A minibinder for a phage KOW domain protein

The target is a KOW domain-containing protein from Caudoviricetes, the tailed bacteriophages, and the sequence may represent just one domain.

Target sequence: MTKFKTGDRVVVARGSNAKLGCKGEVTHYGSVQGTVFVLLDGDTPNNLRWFYEESLDLLVDTPETAPFNLCPKQLAVLEAATELSEARIKFEKALDALNNKQ

The binding site combines target strand residues T35, F37 and R49 through Y52 with loops spanning S16 to K19, G30 to V32 and N46 to L48. A 66-residue minibinder faces it, mainly through helices 1 and 3.

Starting binder: SSARALAILRIIARAAADGGMSKRQFRRAYRLFKRLFPNEDRYILELKGMARTFYDVPDMDALPDD

Modelled complex:
């Protein structure tokens, strides 16, 4: 019984590797039981990474929270809103650092 | 044999994942594995995937000899 299937979105949630926090897509299982190959975001398809299942959590970006009727432009707006939120957090963090370091 | 190769693959996988194997040691293990099991293409690809995960080596075959 496998924890993941091909196409699942995952995040590297555990382990002592440098990829902690990285997201990707499950491609296939390895020959060692409980191991899986993942195409991490930003990697080329020929450079799959190997993980134990236990290192990964299913990334809960459920279909019911991403309506099936979203057109490409609506998806682009959602992606832009995410980027704006991340930029705002980064700005606030930098502002906090400035106020503490004066 | 394939069973022996898989057993060695499991040992390498555990040692690398537990932090008990340096990049240099892994590279030596990889080269030895290829010499002992040159026809185990799938397992060799798995070792290359481990190298990417644990050591950020995109292609073990591109590394120079020590």
């Amino acid at each position: 019984m496998t924890k993941f299937k091909t196409g699942d979105r995952v995040v590297v949630a555990r382990g002592s590797n440098a990829k902690l926090g990285c997201k990707g897509e499950v491609t296939h299982y390895g020959s060692v039981q409980g191991t899986v190959f993942v195409l991490l975001d930003g990697d080329t398809p020929n450079n799959l990474r190997w993980f134990y299942e236990e290192s990964l959590d299913l990334l809960v970006d459920t279909p019911e929270t991403a309506p099936f009727n979203l057109c490409p432009k609506q998806l682009a707006v959602l992606e832009a809103a995410t980027e704006l939120s991340e930029a705002r957090i980064k700005f606030e963090k930098a502002l906090d650092a400035l106020n503490n370091k004066q | 044999s394939s069973a022996r190769a898989l057993a060695i693959l499991r040992i390498i996988a555990r040692a690398a994942a537990d932090g008990g194997m340096s990049k240099r040691q892994f590279r030596r293990a990889y080269r030895l594995f290829k010499r002992l099991f040159p026809n185990e293409d799938r397992y060799i690809l798995e070792l290359k995937g481990m190298a990417r995960t644990f050591y950020d080596v995109p292609d073990m075959d591109a590394l120079p000899d020590d």

All structures and binding effects here are a model's estimates, not measurements. Each mutant is built from and compared with the baseline, the best design so far, and edits always refer to the binder.

1. What does R42→Y + L45→M + R52→K do in helix 3? Prediction: binding diminishes sharply, and no reliable pose emerges. In the baseline, binder R42 hydrogen-bonds to target S31, binder L45 grazes target F37, and binder R52 hydrogen-bonds to target N47 and the backbones of N46 and L48. Lysine keeps the charge but lacks arginine's spread of hydrogen-bond donors, though any of the edits could be responsible.

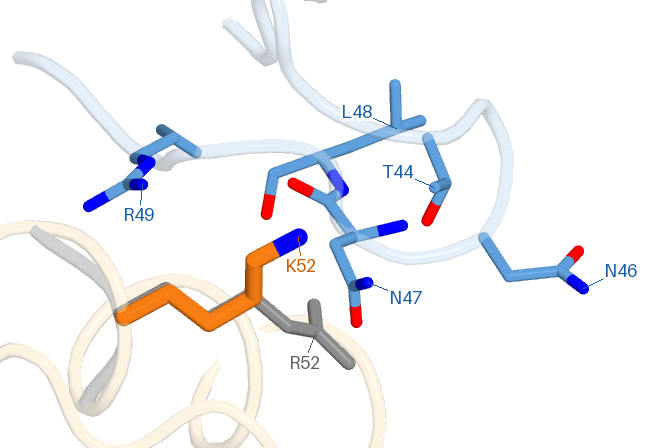
R52→K overlaid on the baseline pose near target N46 to R49, with the old side chain gray, the new one orange and target residues blue. Here and below, any dashes link polar atoms that lie close in one sampled model; some don't hold up in repeat predictions, and the text doesn't count them.

2. How does R52→S fare on its own? Prediction: the effect is strongly negative, leaving the binder's placement uncertain. Besides hydrogen-bonding to the target's N46 to L48 loop, the arginine rests against target N47 and R49. Serine is probably too short to do either job.

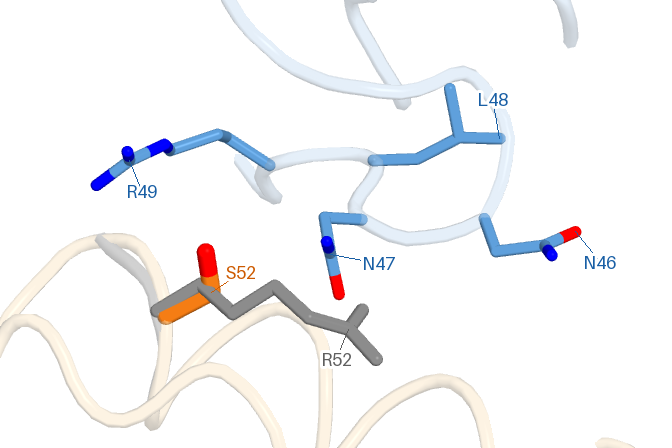
R52→S overlaid on the baseline pose near target N46 to R49.

3. What follows from G49→N in helix 3? Prediction: binding falls steeply, with no dependable pose. Binder G49 makes a backbone-to-backbone hydrogen bond with target W50. Glycine lets chains approach closely, so an added side chain may push them apart.

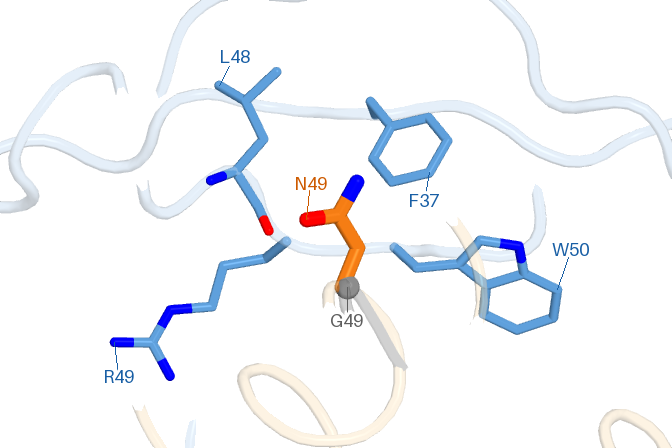
G49→N overlaid on the baseline pose near target F37, R49 and W50.

4. What is the effect of R14→V + E46→Y? Prediction: it is strongly negative, and the model cannot place the binder with confidence. Binder R14, in helix 1, lies against target Y52. Binder E46, in helix 3, contacts target G30, S31 and F37 and hydrogen-bonds to S31, including its backbone. A bulky ring may fit poorly where the carboxylate sat, but the shorter valine could also matter.

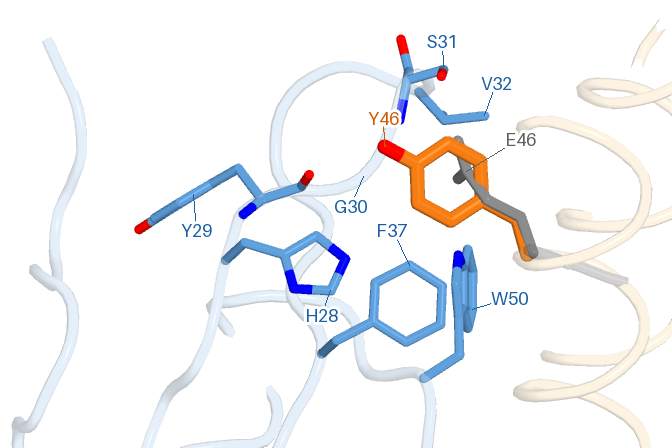
E46→Y overlaid on the baseline pose near target G30, S31 and F37.

5. How does R42→V + Y43→N compare? Prediction: the pair greatly diminishes binding and yields no credible pose. Both helix 3 residues meet target S31 in the baseline, the arginine through a hydrogen bond and the tyrosine through packing. Smaller side chains may leave that loop uncovered, although their effects cannot be separated.

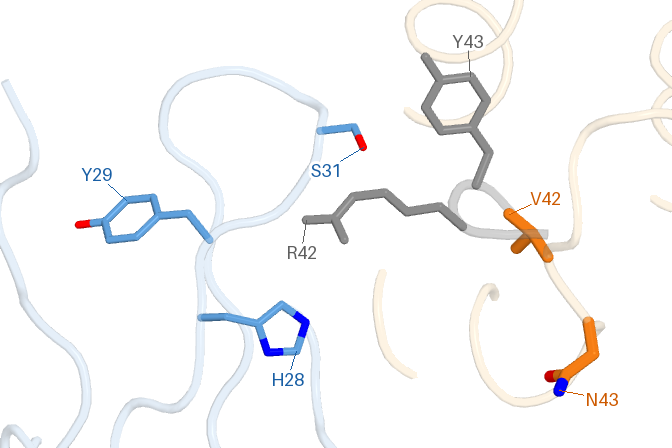
R42→V + Y43→N overlaid on the baseline pose near target Y29 and S31.

6. What happens with R52→T + F54→Y? Prediction: a large loss of binding, with the pose unresolved. Threonine presumably falls short of the target loop that binder R52 holds. Binder F54, also in helix 3, packs against target N17 and W50, and the cost of adding a hydroxyl there remains unknown.

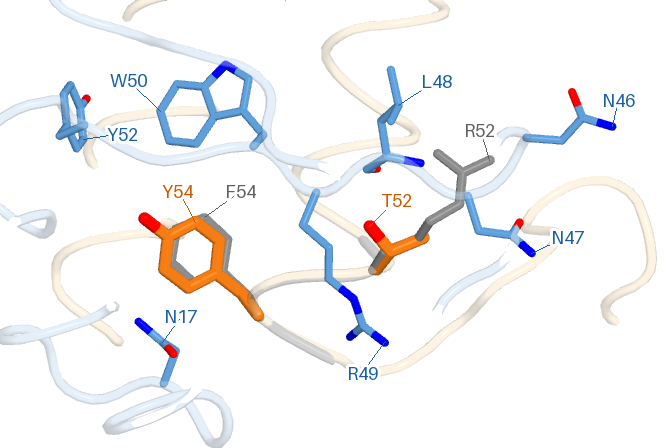
R52→T + F54→Y overlaid on the baseline pose near target N17, N47 and W50.

7. Where does R10→W + A17→Y + T53→Q lead? Prediction: binding is much diminished, and no trustworthy complex forms. In helix 1, binder R10 touches target V32 and binder A17 touches target Y52. In helix 3, binder T53 sits against target N17, W50 and F51 and hydrogen-bonds to the W50 backbone. Every replacement is bulkier, so crowding is plausible, but its source is unclear.

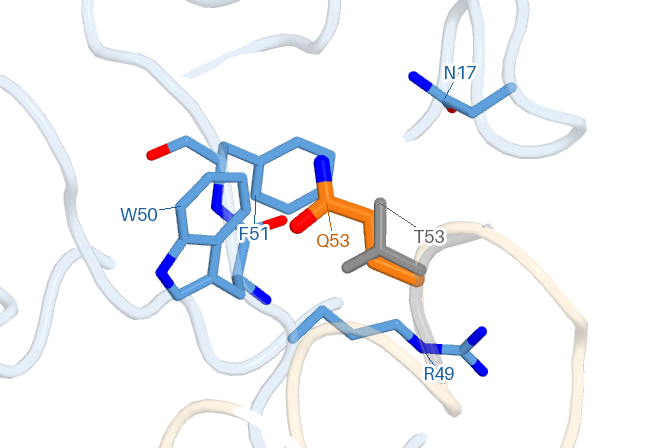
T53→Q overlaid on the baseline pose near target N17, W50 and F51.

8. What about R52→Q? Prediction: the effect is again strongly negative, without a reliable pose. Glutamine can donate hydrogen bonds, but it is shorter than arginine and neutral. Polarity alone seems insufficient to hold the target's N46 to L48 loop.

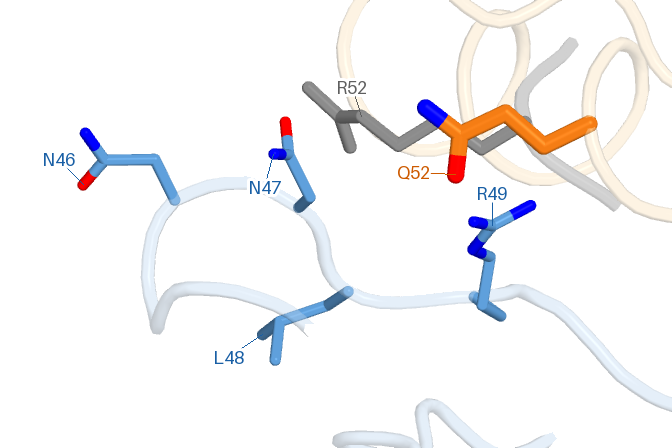
R52→Q beside target N46, N47, L48 and R49.

9. What does R42→L + L45→N + E46→D do in helix 3? Prediction: it boosts binding greatly and becomes the baseline. Binder D46 keeps the glutamate's contacts with target G30, S31 and F37, and adds packing and a hydrogen bond with target W50. Binder L42 gives up the hydrogen bond to target S31 and only brushes it, while binder N45 stays marginal at target F37. Elsewhere, binder L6 leaves target S31, binder T53 leaves target N17, and the binder G49 backbone bond drops out. The shorter acid may bridge target S31 and W50 more neatly, though no edit is isolated.

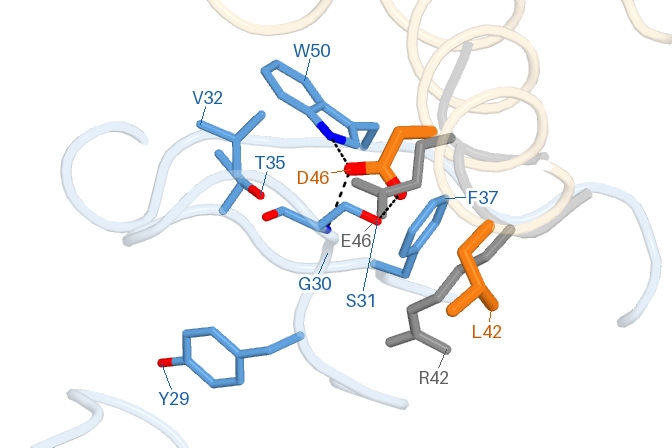
E46→D + R42→L near target G30, S31, F37 and W50.

10. How does A13→Y + R52→Q + F54→S fare? Prediction: binding drops sharply, and the pose is uncertain. Binder A13 in helix 1 and F54 in helix 3 both lie against target W50, so the edits may crowd it in one place and expose it in another. R52→Q was already predicted to be damaging alone and could explain the whole loss.

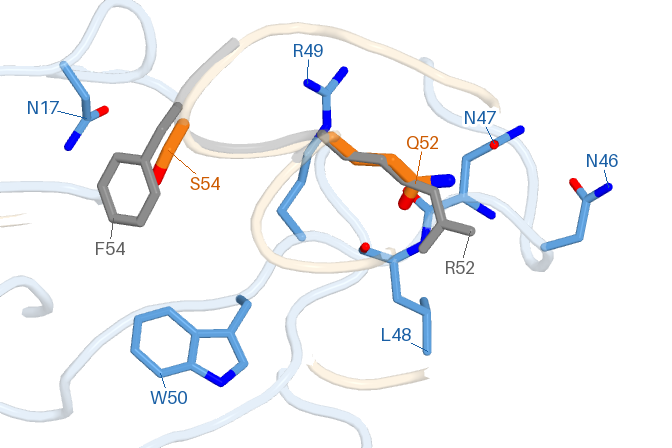
R52→Q + F54→S overlaid on the baseline pose near target N17, N47 and W50.

11. What comes of Y43→F? Prediction: the effect is positive, and this mutant is the new baseline. Binder F43 packs against target S31 just as tyrosine did, while binder R52 stops packing against target R49. The hydroxyl appears dispensable, but the contacts do not explain the gain.

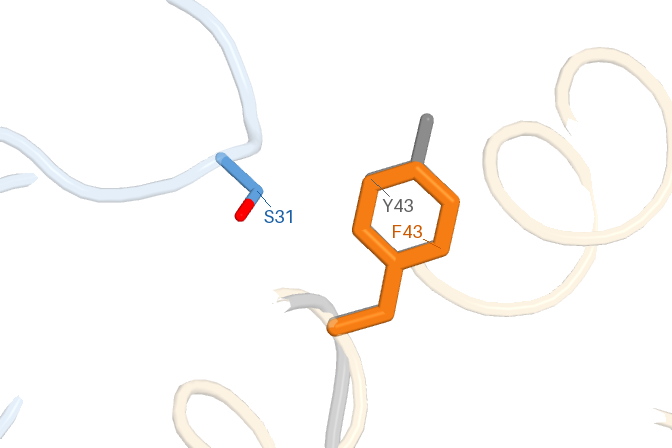
Y43→F beside target S31, with the old binder overlaid on the new pose.

12. What is the result of A13→V + T53→W? Prediction: binding diminishes greatly, with no dependable placement. Binder A13 contacts target W50, while binder T53 hydrogen-bonds to that residue's backbone and packs against target F51. Tryptophan cannot reproduce the small hydroxyl's geometry, and either enlargement may obstruct the approach to this strand.

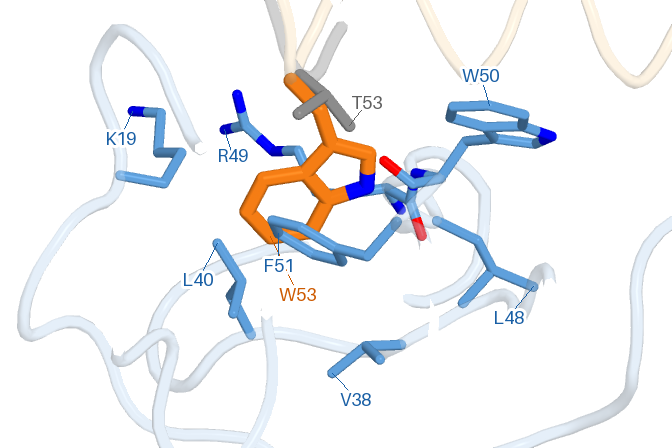
T53→W overlaid on the baseline pose near target R49, W50 and F51.

13. What does F43→D + M50→K do in helix 3? Prediction: the effect is strongly negative, and no convincing pose remains. Binder F43 covers target S31, and binder M50 covers target W50. Both edits put charge in place of nonpolar packing, and burying either charge is likely to be costly.

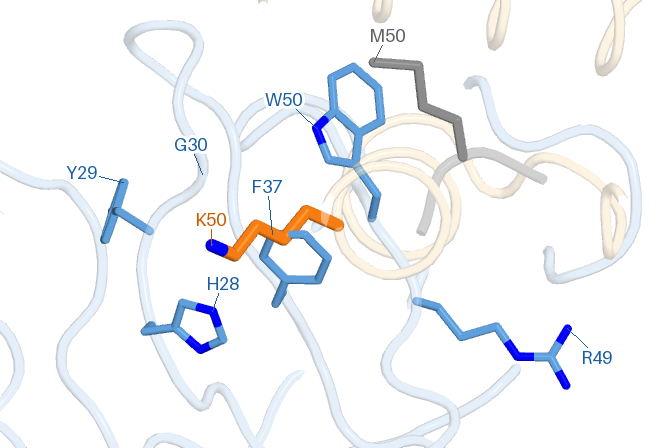
M50→K overlaid on the baseline pose near target F37 and W50.

14. How does R52→Y compare? Prediction: it markedly diminishes binding. Binder Y52 hydrogen-bonds to target D43, packs against target D43, N47 and R49, and keeps the backbone bond to R49. However, the hydrogen bonds to target N46, N47 and L48 disappear. The new contacts apparently cannot replace arginine's hold on that loop.

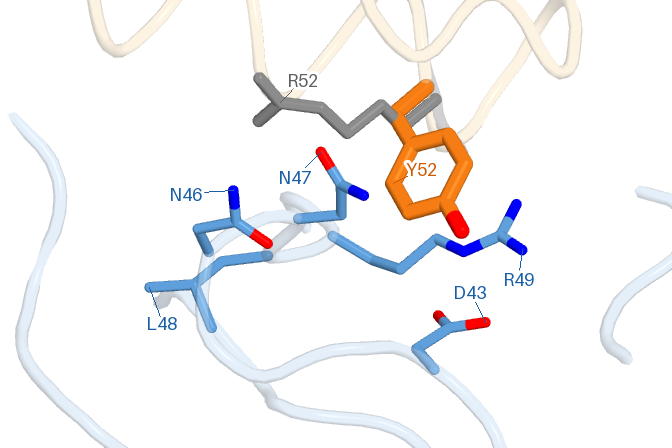
R52→Y beside target D43, N47 and R49.

15. What happens with L9→V + D46→E? Prediction: binding is greatly reduced. In helix 1, binder V9 barely reaches target V32, where leucine had packed, and binder R10 loses that contact too. Binder E46 retains hydrogen bonds to target W50 and the S31 backbone and adds others to target T35 and the V32 backbone, but loses F37 packing and the S31 side-chain bond. The longer acid may shift the fit, or thinner packing on V32 may be responsible.

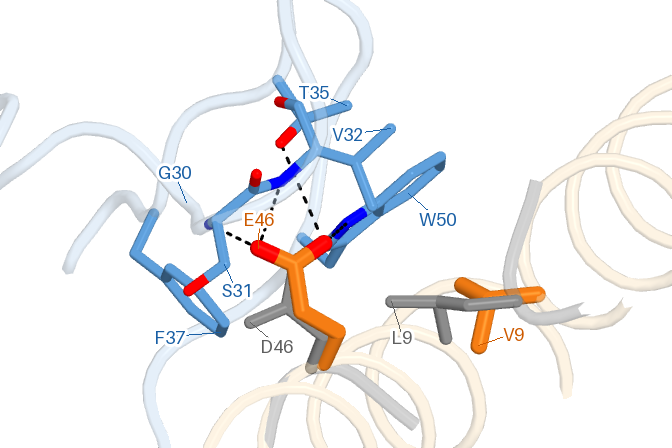
D46→E + L9→V near target S31, V32, T35 and W50.

16. What is the effect of R10→K + L63→D? Prediction: the pair boosts binding and is carried into the baseline. Binder K10 packs against target V32 as arginine did, and binder position 63, in a loop, makes no steady target contact before or after. The contacts do not account for the improvement or show which edit supplies it.

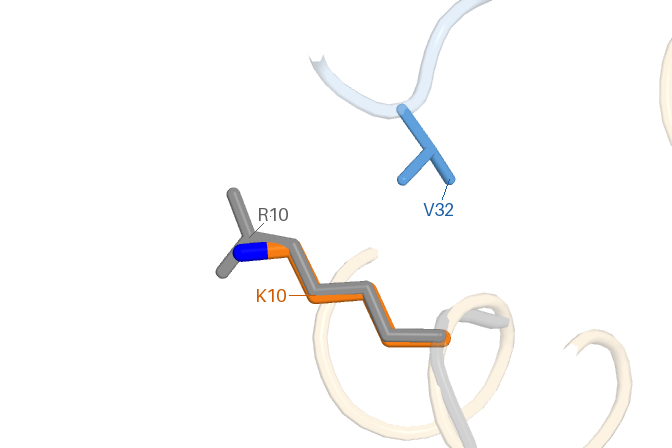
R10→K beside target V32.

17. What follows from R52→D? Prediction: a strongly negative effect, with no reliable pose. Aspartate is short and negatively charged, and cannot donate the hydrogen bonds that arginine probably offers to the backbone carbonyls of target N46 and L48.

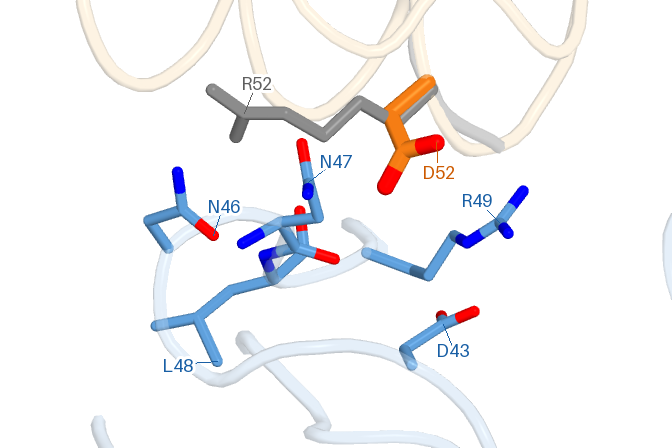
R52→D overlaid on the baseline pose near target D43 and N46 to R49.

18. How does R52→V + P58→H fare? Prediction: binding falls sharply, and the binder's position is unresolved. Valine has no side-chain donors for the target's N46 to L48 loop. Binder P58, in a loop, only grazes target N47, so losing arginine is the likelier cause.

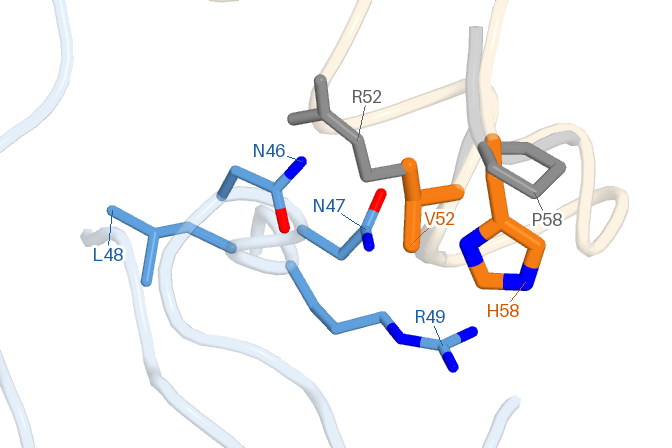
R52→V + P58→H overlaid on the baseline pose near target N46 to R49.

19. What does G49→E + M50→I do? Prediction: it greatly diminishes binding, leaving no credible pose. In this baseline, binder G49 again shares a backbone hydrogen bond with target W50, and binder M50 packs against the same residue. Glutamate may block that close approach, as asparagine seemed to, while branched isoleucine may fit less well than flexible methionine.

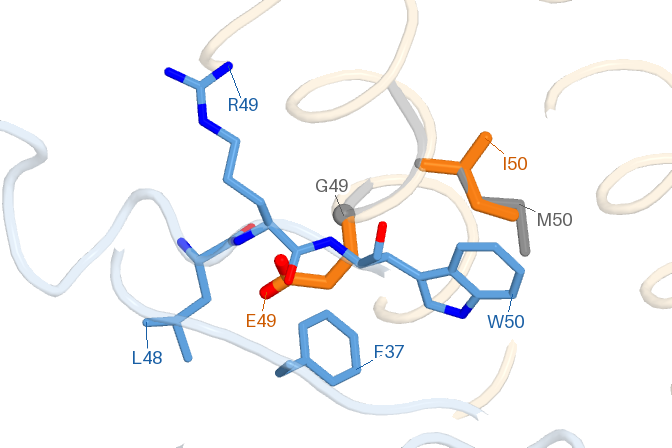
G49→E + M50→I overlaid on the baseline pose near target F37, R49 and W50.

The best design is mutant 16, which carries R10→K + R42→L + Y43→F + L45→N + E46→D + L63→D. It is predicted to bind far better than the starting binder, with a confidently modelled interface.

Final binder: SSARALAILKIIARAAADGGMSKRQFRRAYRLFKRLFPNEDLFINDLKGMARTFYDVPDMDADPDD

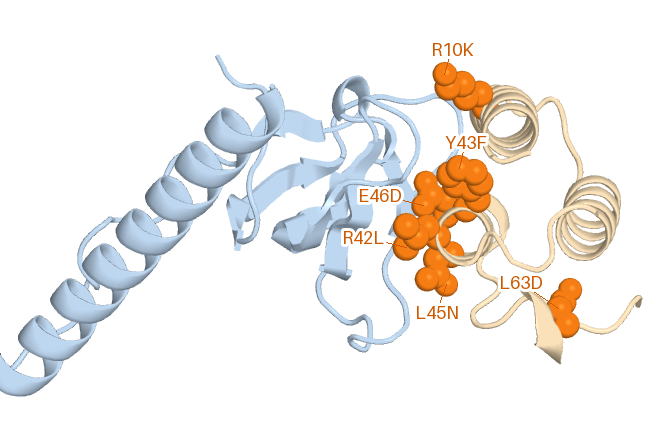
The final complex, with the target pale blue, the binder pale orange and side chains that differ from the start shown as orange spheres.

The predictions favor a binder whose helix 3 carries most of the interface. The clearest requirement is arginine at binder position 52, hydrogen-bonding to the target's N46 to L48 loop. Serine, glutamine, tyrosine and aspartate each diminish predicted binding there. Glycine is favored at binder position 49, close to the target W50 backbone, and phenylalanine beats tyrosine at position 43, against target S31. Aspartate at binder position 46, linking target S31 and W50, also appears favored, though it is only tested alongside other edits.

With less direct evidence, the predictions support keeping small binder residues A13 and T53 and nonpolar M50 and F54 around target W50. In the final model, binder L9 and K10 cover target V32, binder R14 and A17 meet target Y52, and binder D56 forms salt bridges with target K19 and R49. The changes to avoid are replacing binder R52, adding bulk near target W50, and putting charges at binder packing positions 43 and 50.